# A minibinder on the edge strand of a peptidase A2 domain

The starting design was a 75-residue minibinder, set against a peptidase A2 domain-containing protein from Hyphomonadaceae.

Target: MKLTSTIAALLAALTLAPLGAHASVSDNIPFQITESGHMVVTLRLDGREDVDAIVDTGATFPIIDSQSASLIGIAPPASPALIEIIGLGDVRTFPVIEVDRMSVGPVRVNAAQAAYNNKVRFPSTGNVIPASSLPHRTLDFDFERSQLRVYDGAPAHISRSLITRLEIIRIGGLPFIEVSVNGTKGLALIDTGASVSVVNSAFAEGASRARHSVRDIELVGATGNVTPVKVLFSRRFEIGDFEVDRFNVIVSNPEFLDRFGLSDTPVMILGLDILKAFRVQIDRDQDLARFALPDRGRRPGAGVSLRAR

Starting binder: MKKKIVTFTVQGVEFEVELVFFPDGRIRIAPGPNSKPPGLTAREQLKRLNQSLPEDQDDDTLLAWQMLKLLLAQE

The predicted pose of the binder on its target:
């Protein structure tokens, strides 16, 4: 008589089928998109003080503004270490502070130091938490429900959706994907800290050869101030299987590209103006990004036409 | 030189934007001649803008809206 039918199958299946043993438990971090187009979460400092912050896939180091640091009695020491911060479109040097016990929603931030910012003002908040400091396998940006879900399992299934999968190429620890503008290929940094998308001159030059133009625009604000910008007019922007129609994008050359050897490479900063049209899942174990849209029920707003090529 | 005024409404907030197209290819984008600066209440309504323009808008209106959002992001 074989013993295989008796014990091992019944024991293993019943004992190991506790639903919690393999369930992917997600922590939900609520966020809001501000009027300036930034994704803001609540950061809890020292277990007691709540401030606004950005969870930023384009950042490598936490930034705490001086006002927030003062709430928990922290300031730089007399002879502080200095750190160079790459992100938010520039490279700057800041003193380092020790900040223990940071959390966003129910999630502990895996960092004990931050850059101390007492002079640079940001449109929404001066507090930045790198997405890489959240220690989970999967970051799941649900813009429709305004939730960042984080969990140690593979990316959750997204029903009734069109999905494209892209390899993440890490440069300086930052997540890049391949995209195309007007038939020109380039690398796009997935940047949840950017409210608007930007292409460098190398991308704009390559893309303009397809009968699209780069235009100089003067923006006149309500106070009469003038902001010069350069804009690439694009008829076709492609992310995997999706196409974004009538994509007008700022042309700029962020200094940090030199540090990565990318100044002559077509590069995009892919910001929330585009990212928020999708559900975006980043799988850090497989280095894959998934971009998903509902196949019929819910569509991006006007100015974005998302179709399979 | 061509001038065009576009108007549009997003979440109950009305915008009027003037576009000036220069012969050298530059474009100026400014508040329209009858536009009112957003007041405190209008700015609070703008904080809740989750919507894009309707799909049937022309290219100039779309550009005006995209550039207006850029100006708001700088404040």
């Amino acid at each position: 008589m074989k013993l295989t039918s008796t014990i091992a199958a019944l024991l293993a299946a019943l004992t190991l089928a506790p639903l919690g043993a393999h369930a992917s438990v997600s922590d939900n971090i609520p966020f809001q998109i501000t009027e300036s187009g930034h994704m803001v979460v609540t950061l809890r400092l020292d277990g007691r003080e709540d401030v606004d912050a950005i969870v930023d896939t384009g950042a490598t180091f936490p930034i705490i503004d001086s006002q927030s640091a003062s709430l928990i009695g922290i300031a730089p020491p007399a002879s502080p270490a200095l750190i160079e911060i790459i992100g938010l479109g520039d490279v700057r040097t800041f003193p380092v502070i020790e900040v223990d016990r940071m959390s966003v929603g129910p999630v502990r931030v895996n960092a004990a130091q931050a850059a101390y910012n007492n002079k640079v003002r940001f449109p929404s908040t001066g507090n930045v938490i790198p997405a890489s400091s959240l220690p989970h396998r999967t970051l799941d940006f649900d813009f429709e429900r305004s939730q960042l879900r984080v969990y140690d399992g593979a990316p959750a299934h997204i029903s009734r959706s069109l999905i494209t999968r892209l390899e993440i190429i890490r440069i300086g620890g930052l997540p890049f994907i391949e995209v195309s503008v007007n038939g020109t290929k380039g690398l796009a940094l997935i940047d949840t800290g950017a409210s608007v998308s930007v292409v460098n001159s190398a991308f704009a030059e390559g893309a303009s050869r397809a009968r699209h133009s780069v235009r100089d625009i003067e923006l006149v604000g309500a106070t009469g101030n003038v902001t010069p910008v350069k804009v690439l007019f694009s008829r076709r922007f492609e992310i995997g299987d999706f196409e974004v129609d009538r994509f007008n994008v700022i042309v700029s050359n962020p200094e940090f590209l030199d540090r990565f050897g990318l100044s002559d490479t077509p590069v995009m900063i892919l910001g929330l103006d585009i990212l928020k049209a999708f559900r975006v899942q980043i799988d850090r174990d497989q280095d894959l990004a998934r971009f998903a849209l509902p196949d019929r029920g819910r569509r991006p707003g006007a100015g974005v036409s998302l179709r399979a090529r | 030189m061509k001038k065009k005024i576009v108007t549009f409404t997003v979440q109950g907030v009305e915008f009027e934007v003037e576009l000036v197209f220069f012969p050298d290819g530059r474009i100026r984008i400014a508040p329209g001649p009858n536009s009112k600066p957003p007041g405190l209440t209008a700015r609070e309504q703008l904080k809740r803008l989750n919507q894009s323009l309707p799909e049937d808008q022309d290219d100039d209106t779309l550009l005006a809206w995209q550039m207006l959002k850029l100006l708001l992001a700088q404040e």

The binder's third strand paired with target residues D216 to V220, with salt bridges from R26 and R28 to the target's E218. Its second helix laid L63, M67, L70 and L71 on a hydrophobic patch around the target's I217 and L219, while its first helix and the following loop reached E35, R246 and G301.

All structures and outcomes here were computed, not measured. Each step was compared with the reference, the best design so far.

## The second helix and the paired strand

Step 1 changed Q to S at position 66 and A to W at 73. Q66 had hydrogen-bonded to and packed against the target's N248, and A73 had rested on its S36. The variant showed a large predicted loss in affinity. The binder shifted, W73 stayed on S36, and S66 only grazed N248. Serine's short reach or tryptophan's bulk could have been responsible.

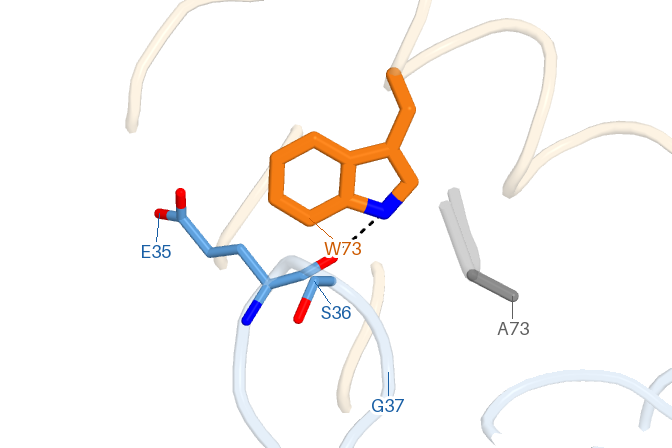
A to W at 73 near target E35, S36 and G37, with the old binder overlaid on the new pose (old side chain gray, new orange, target blue). In every panel, a dashed line is a polar contact in that particular model; the text counts only contacts that most of the models share.

Step 2 changed S to A at position 52, D to E at 59, Q to S at 66 and E to L at 75. On the target, S52 had touched G301, D59 had paired with R235 and R246, Q66 had held N248, and E75 had brushed P123. Predicted binding trailed the reference. S66 kept a hydrogen bond this time but lost its packing, and E59 paired only with R246. The shifted helix also lost contacts with I217 and L219, a plausible cost.

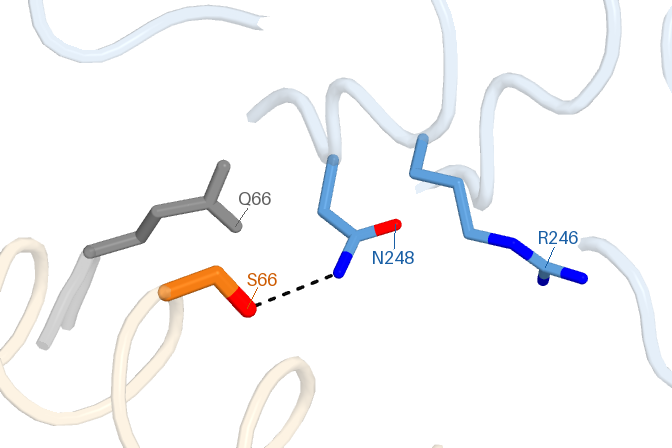
Q to S at 66, with target R246 and N248.

Step 3 changed L to K at position 71 and A to F at 73, which had packed on the target's L219 and S36, respectively. Together they were about binding-neutral in the model, and the reference stood. K71 barely reached L219, while F73 added the target's H38, so a loss and a gain may have cancelled.

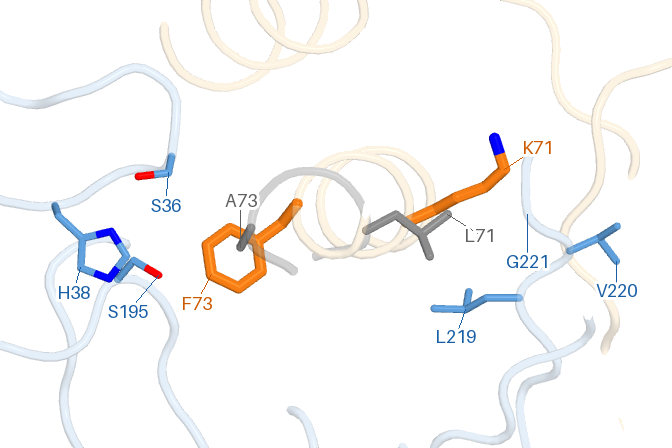
L to K at 71 and A to F at 73, with target S36, H38 and L219 to G221.

Step 4 changed I to D at position 27, R to K at 28, Q to N at 66 and E to R at 75. I27 had packed on the target's R215, R28 on E218 and V220, and Q66 on N248, while E75 had skimmed P123. The target was predicted to find this a much looser partner. D27 gained a salt bridge to R215, but K28 lost V220, N66 hardly touched N248, and the binder's R26 let go of E218. One new charge pair apparently could not cover those losses.

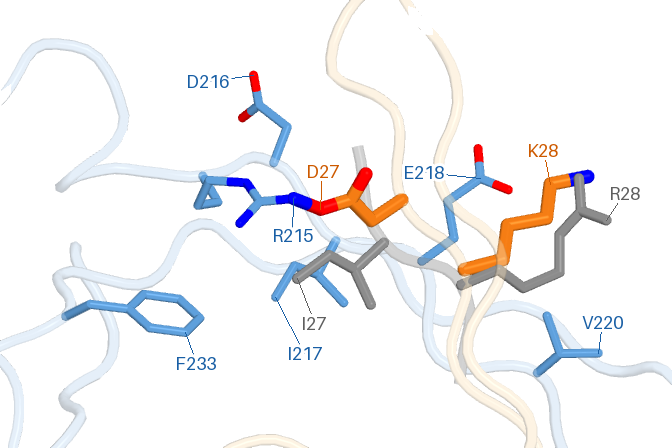
I to D at 27 and R to K at 28, with target R215 to E218, V220 and F233.

Step 5 changed G to D at position 25, S to G at 52, D to E at 59 and M to V at 67. G25 had lain loosely by the target's R215 and D216, S52 on G301, D59 against R235 and R246, and M67 across I217, L219 and V231. The model expected binding to weaken. E59 kept only R235, and V67 only L219. Valine was probably too short to fill the patch, though the other mutations may have contributed.

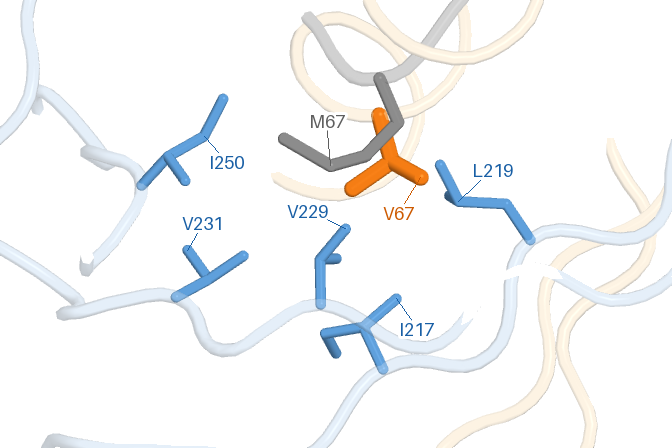
M to V at 67, with target I217, L219, V229, V231 and I250.

## The first helix and the loops

Step 6 changed P to G at position 38, which had no steady target contact, and L to V at 46, which had grazed the target's E35. The result was a predicted gain in affinity, and this became the reference. Neither residue gained a contact, so the cause was unclear. The binder did resettle, with Q66 adding a hydrogen bond to the backbone of the target's N248 and L71 reaching V220.

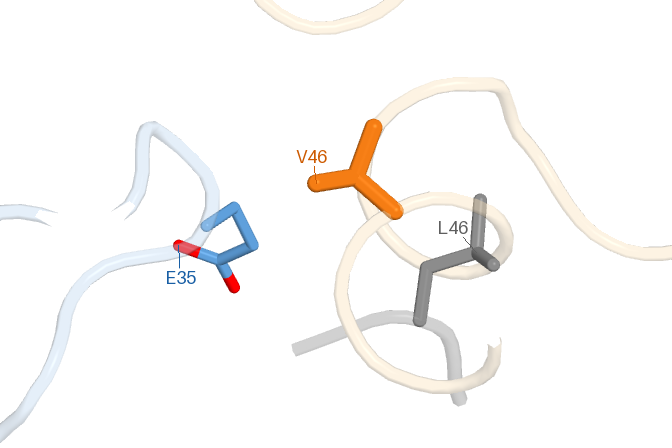
L to V at 46 near target E35, with the old binder overlaid on the new pose.

Step 7 changed D to W at position 58 and L to N at 71. D58 had scarcely touched the target's R246, and L71 had covered L219 and V220. Modelled binding fell far behind the reference. The variant could not be placed reliably, leaving no contacts to interpret. Position 71 had tolerated lysine earlier, so losing leucine may not have been the whole story.

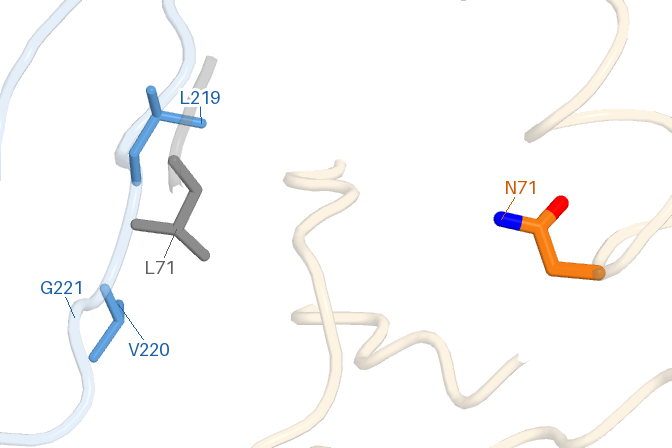
L to N at 71 near target L219, V220 and G221, with the variant overlaid on the earlier pose.

Step 8 changed Q to E at position 51 and L to R at 53. Q51 had brushed the target's A302, and L53 had packed along G303 to S305. The pair was predicted to favor binding, and both were carried forward. E51 made no steady contact. R53, although near the target's positive R246, formed a salt bridge with D245, hydrogen-bonded to the backbones of D245 and G301, and packed along G301 to G303. Arginine's length and charged tip made it the likelier contributor.

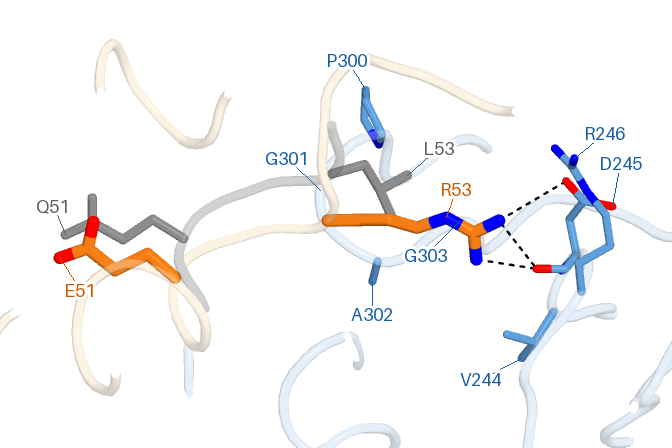
L to R at 53 and Q to E at 51, with target V244 to R246 and P300 to G303.

Step 9 changed G to D at position 25, Q to E at 57, L to F at 62 and E to Y at 75. G25, Q57 and E75 had hydrogen-bonded to the target's R215, R246 and A222, respectively, and L62 had packed on R246. The model made this a looser partner. Those contacts survived, while D25 added H212, F62 added N248 and Y75 packed on G221 and A222. The cost may have lain elsewhere, as binder residues 47, 50 and 52 lost E35, K276 and G301.

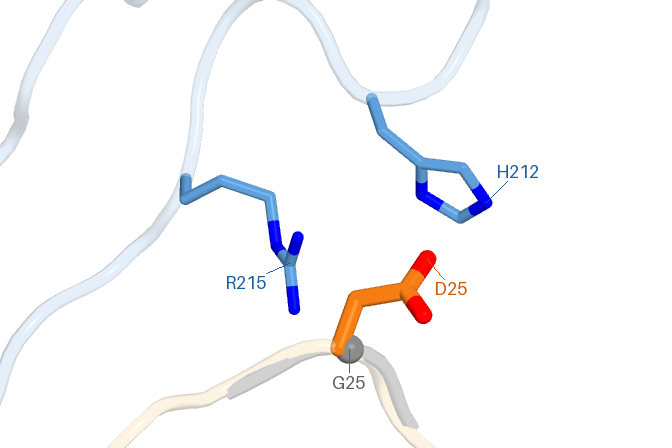
G to D at 25, with target H212 and R215.

Step 10 changed R to L at position 53 and D to E at 59, which had formed salt bridges with the target's D245 and R246, respectively. Contact with the target was expected to weaken. L53 returned to G303 through S305, and E59 merely brushed F233. Losing both bridges was a likely explanation, though their shares could not be separated.

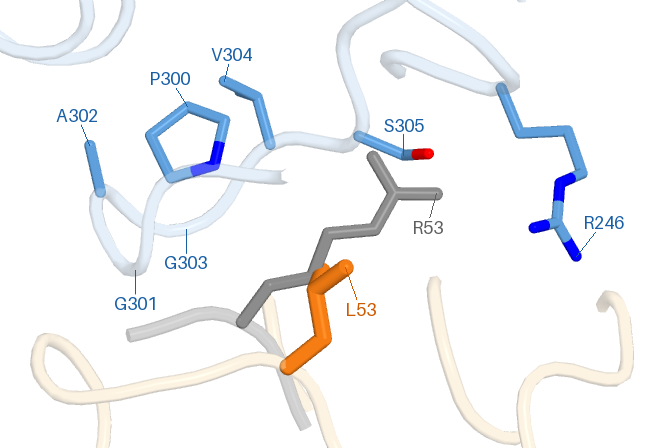
R to L at 53, with target R246 and P300 to S305.

Step 11 changed N to Q at position 50 and Q to W at 57. N50 had hydrogen-bonded to the target's E35 and K276, and Q57 to R246. The computed result was a loss in affinity. The new residues kept those bonds, but the binder's R53 lost its bridge to D245 and its packing on G301. The larger side chains may have disturbed the loop.

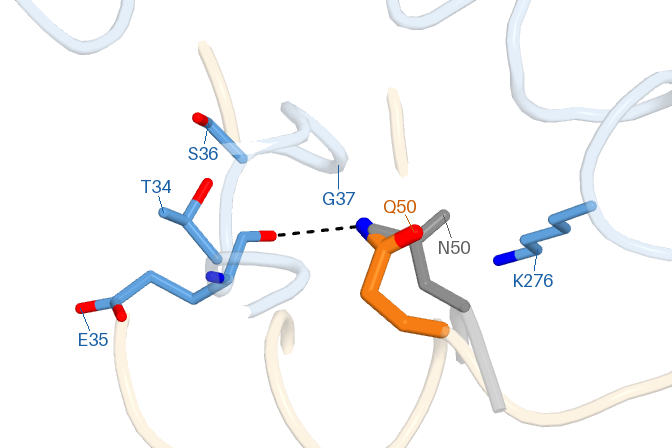
N to Q at 50, with target T34 to G37 and K276.

## The hydrophobic patch and its charged rim

Step 12 changed I to V at position 29 and L to E at 63. I29 had paired with the target strand and packed on I217 and L219, while L63 had rested on F233. Predicted binding trailed the reference by a wide margin. V29 kept its contacts, and E63 bridged to R215 while still lying on F233. Holding a charge against that aromatic ring probably cost more than the bridge returned.

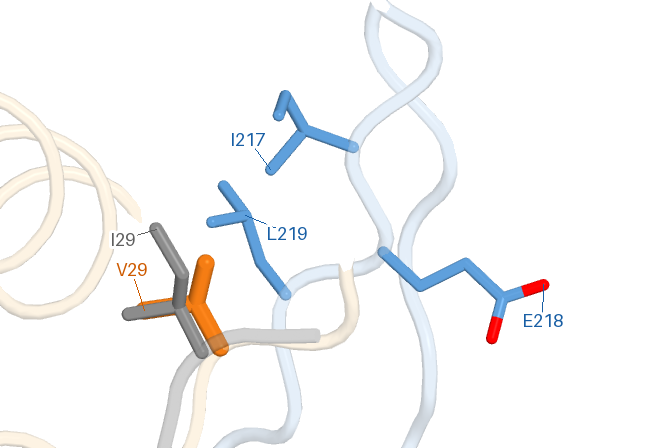
I to V at 29, with target I217, E218 and L219.

Step 13 changed V to T at position 20, which had no steady target contact, and Q to D at 57, whose backbone had bonded to the target's R246. The pair was computed to be roughly binding-neutral and was not kept. D57 added a salt bridge to R246, perhaps offset by lost packing on the target's I217 and G301.

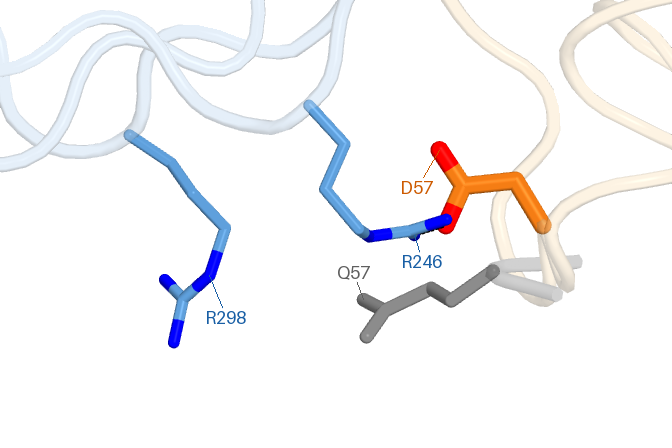
Q to D at 57, with target R246 and R298.

Step 14 changed I to V at position 29, S to A at 52, Q to D at 57 and L to I at 71. On the target, I29 had packed on I217 and L219, S52 on G301, and L71 on L219 and V220, while Q57 had bonded to R246. The target was predicted to find this a tighter partner, and all four were kept. V29 retained only its backbone pairing, A52 barely met G301, and I71 held L219. D57 again bridged to R246, despite the negative D245 nearby. The binder's A30 and L70 regained V220 and L219, so smaller or reshaped side chains may have let their neighbors settle, but no single mutation could be credited.

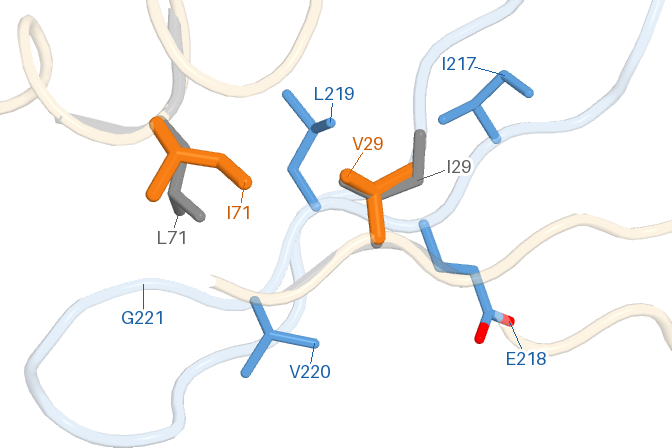
I to V at 29 and L to I at 71, with target I217 to G221.

## The whole interface

The best design combined steps 6, 8 and 14. It had a confidently modelled interface and was predicted to bind far better than the start.

Best design: MKKKIVTFTVQGVEFEVELVFFPDGRIRVAPGPNSKPGGLTAREQVKRLNEARPEDDDDDTLLAWQMLKLILAQE

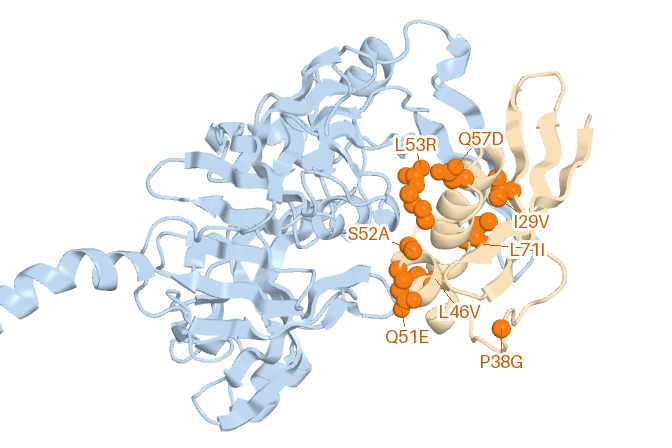
The final complex, target pale blue and binder pale orange, with side chains that differ from the start as orange spheres.

The predictions favor a binder strand that pairs through positions 27 and 29 with the target's D216 to V220, with arginines at 26 and 28 meeting E218. Beside it, they favor hydrophobic side chains at 63, 67, 70 and 71 over the target's F233, I217, L219 and I250, including a long methionine at 67. At the rim, they favor glutamine at 66 for N248, arginine at 53 for D245, and aspartates at 57 and 59 for R246.

They argue against a charge at 63, shorter side chains at 66 or 67, and glutamate at 59, although each was tested only alongside other mutations. A new salt bridge did not reliably help when existing contacts were lost with it.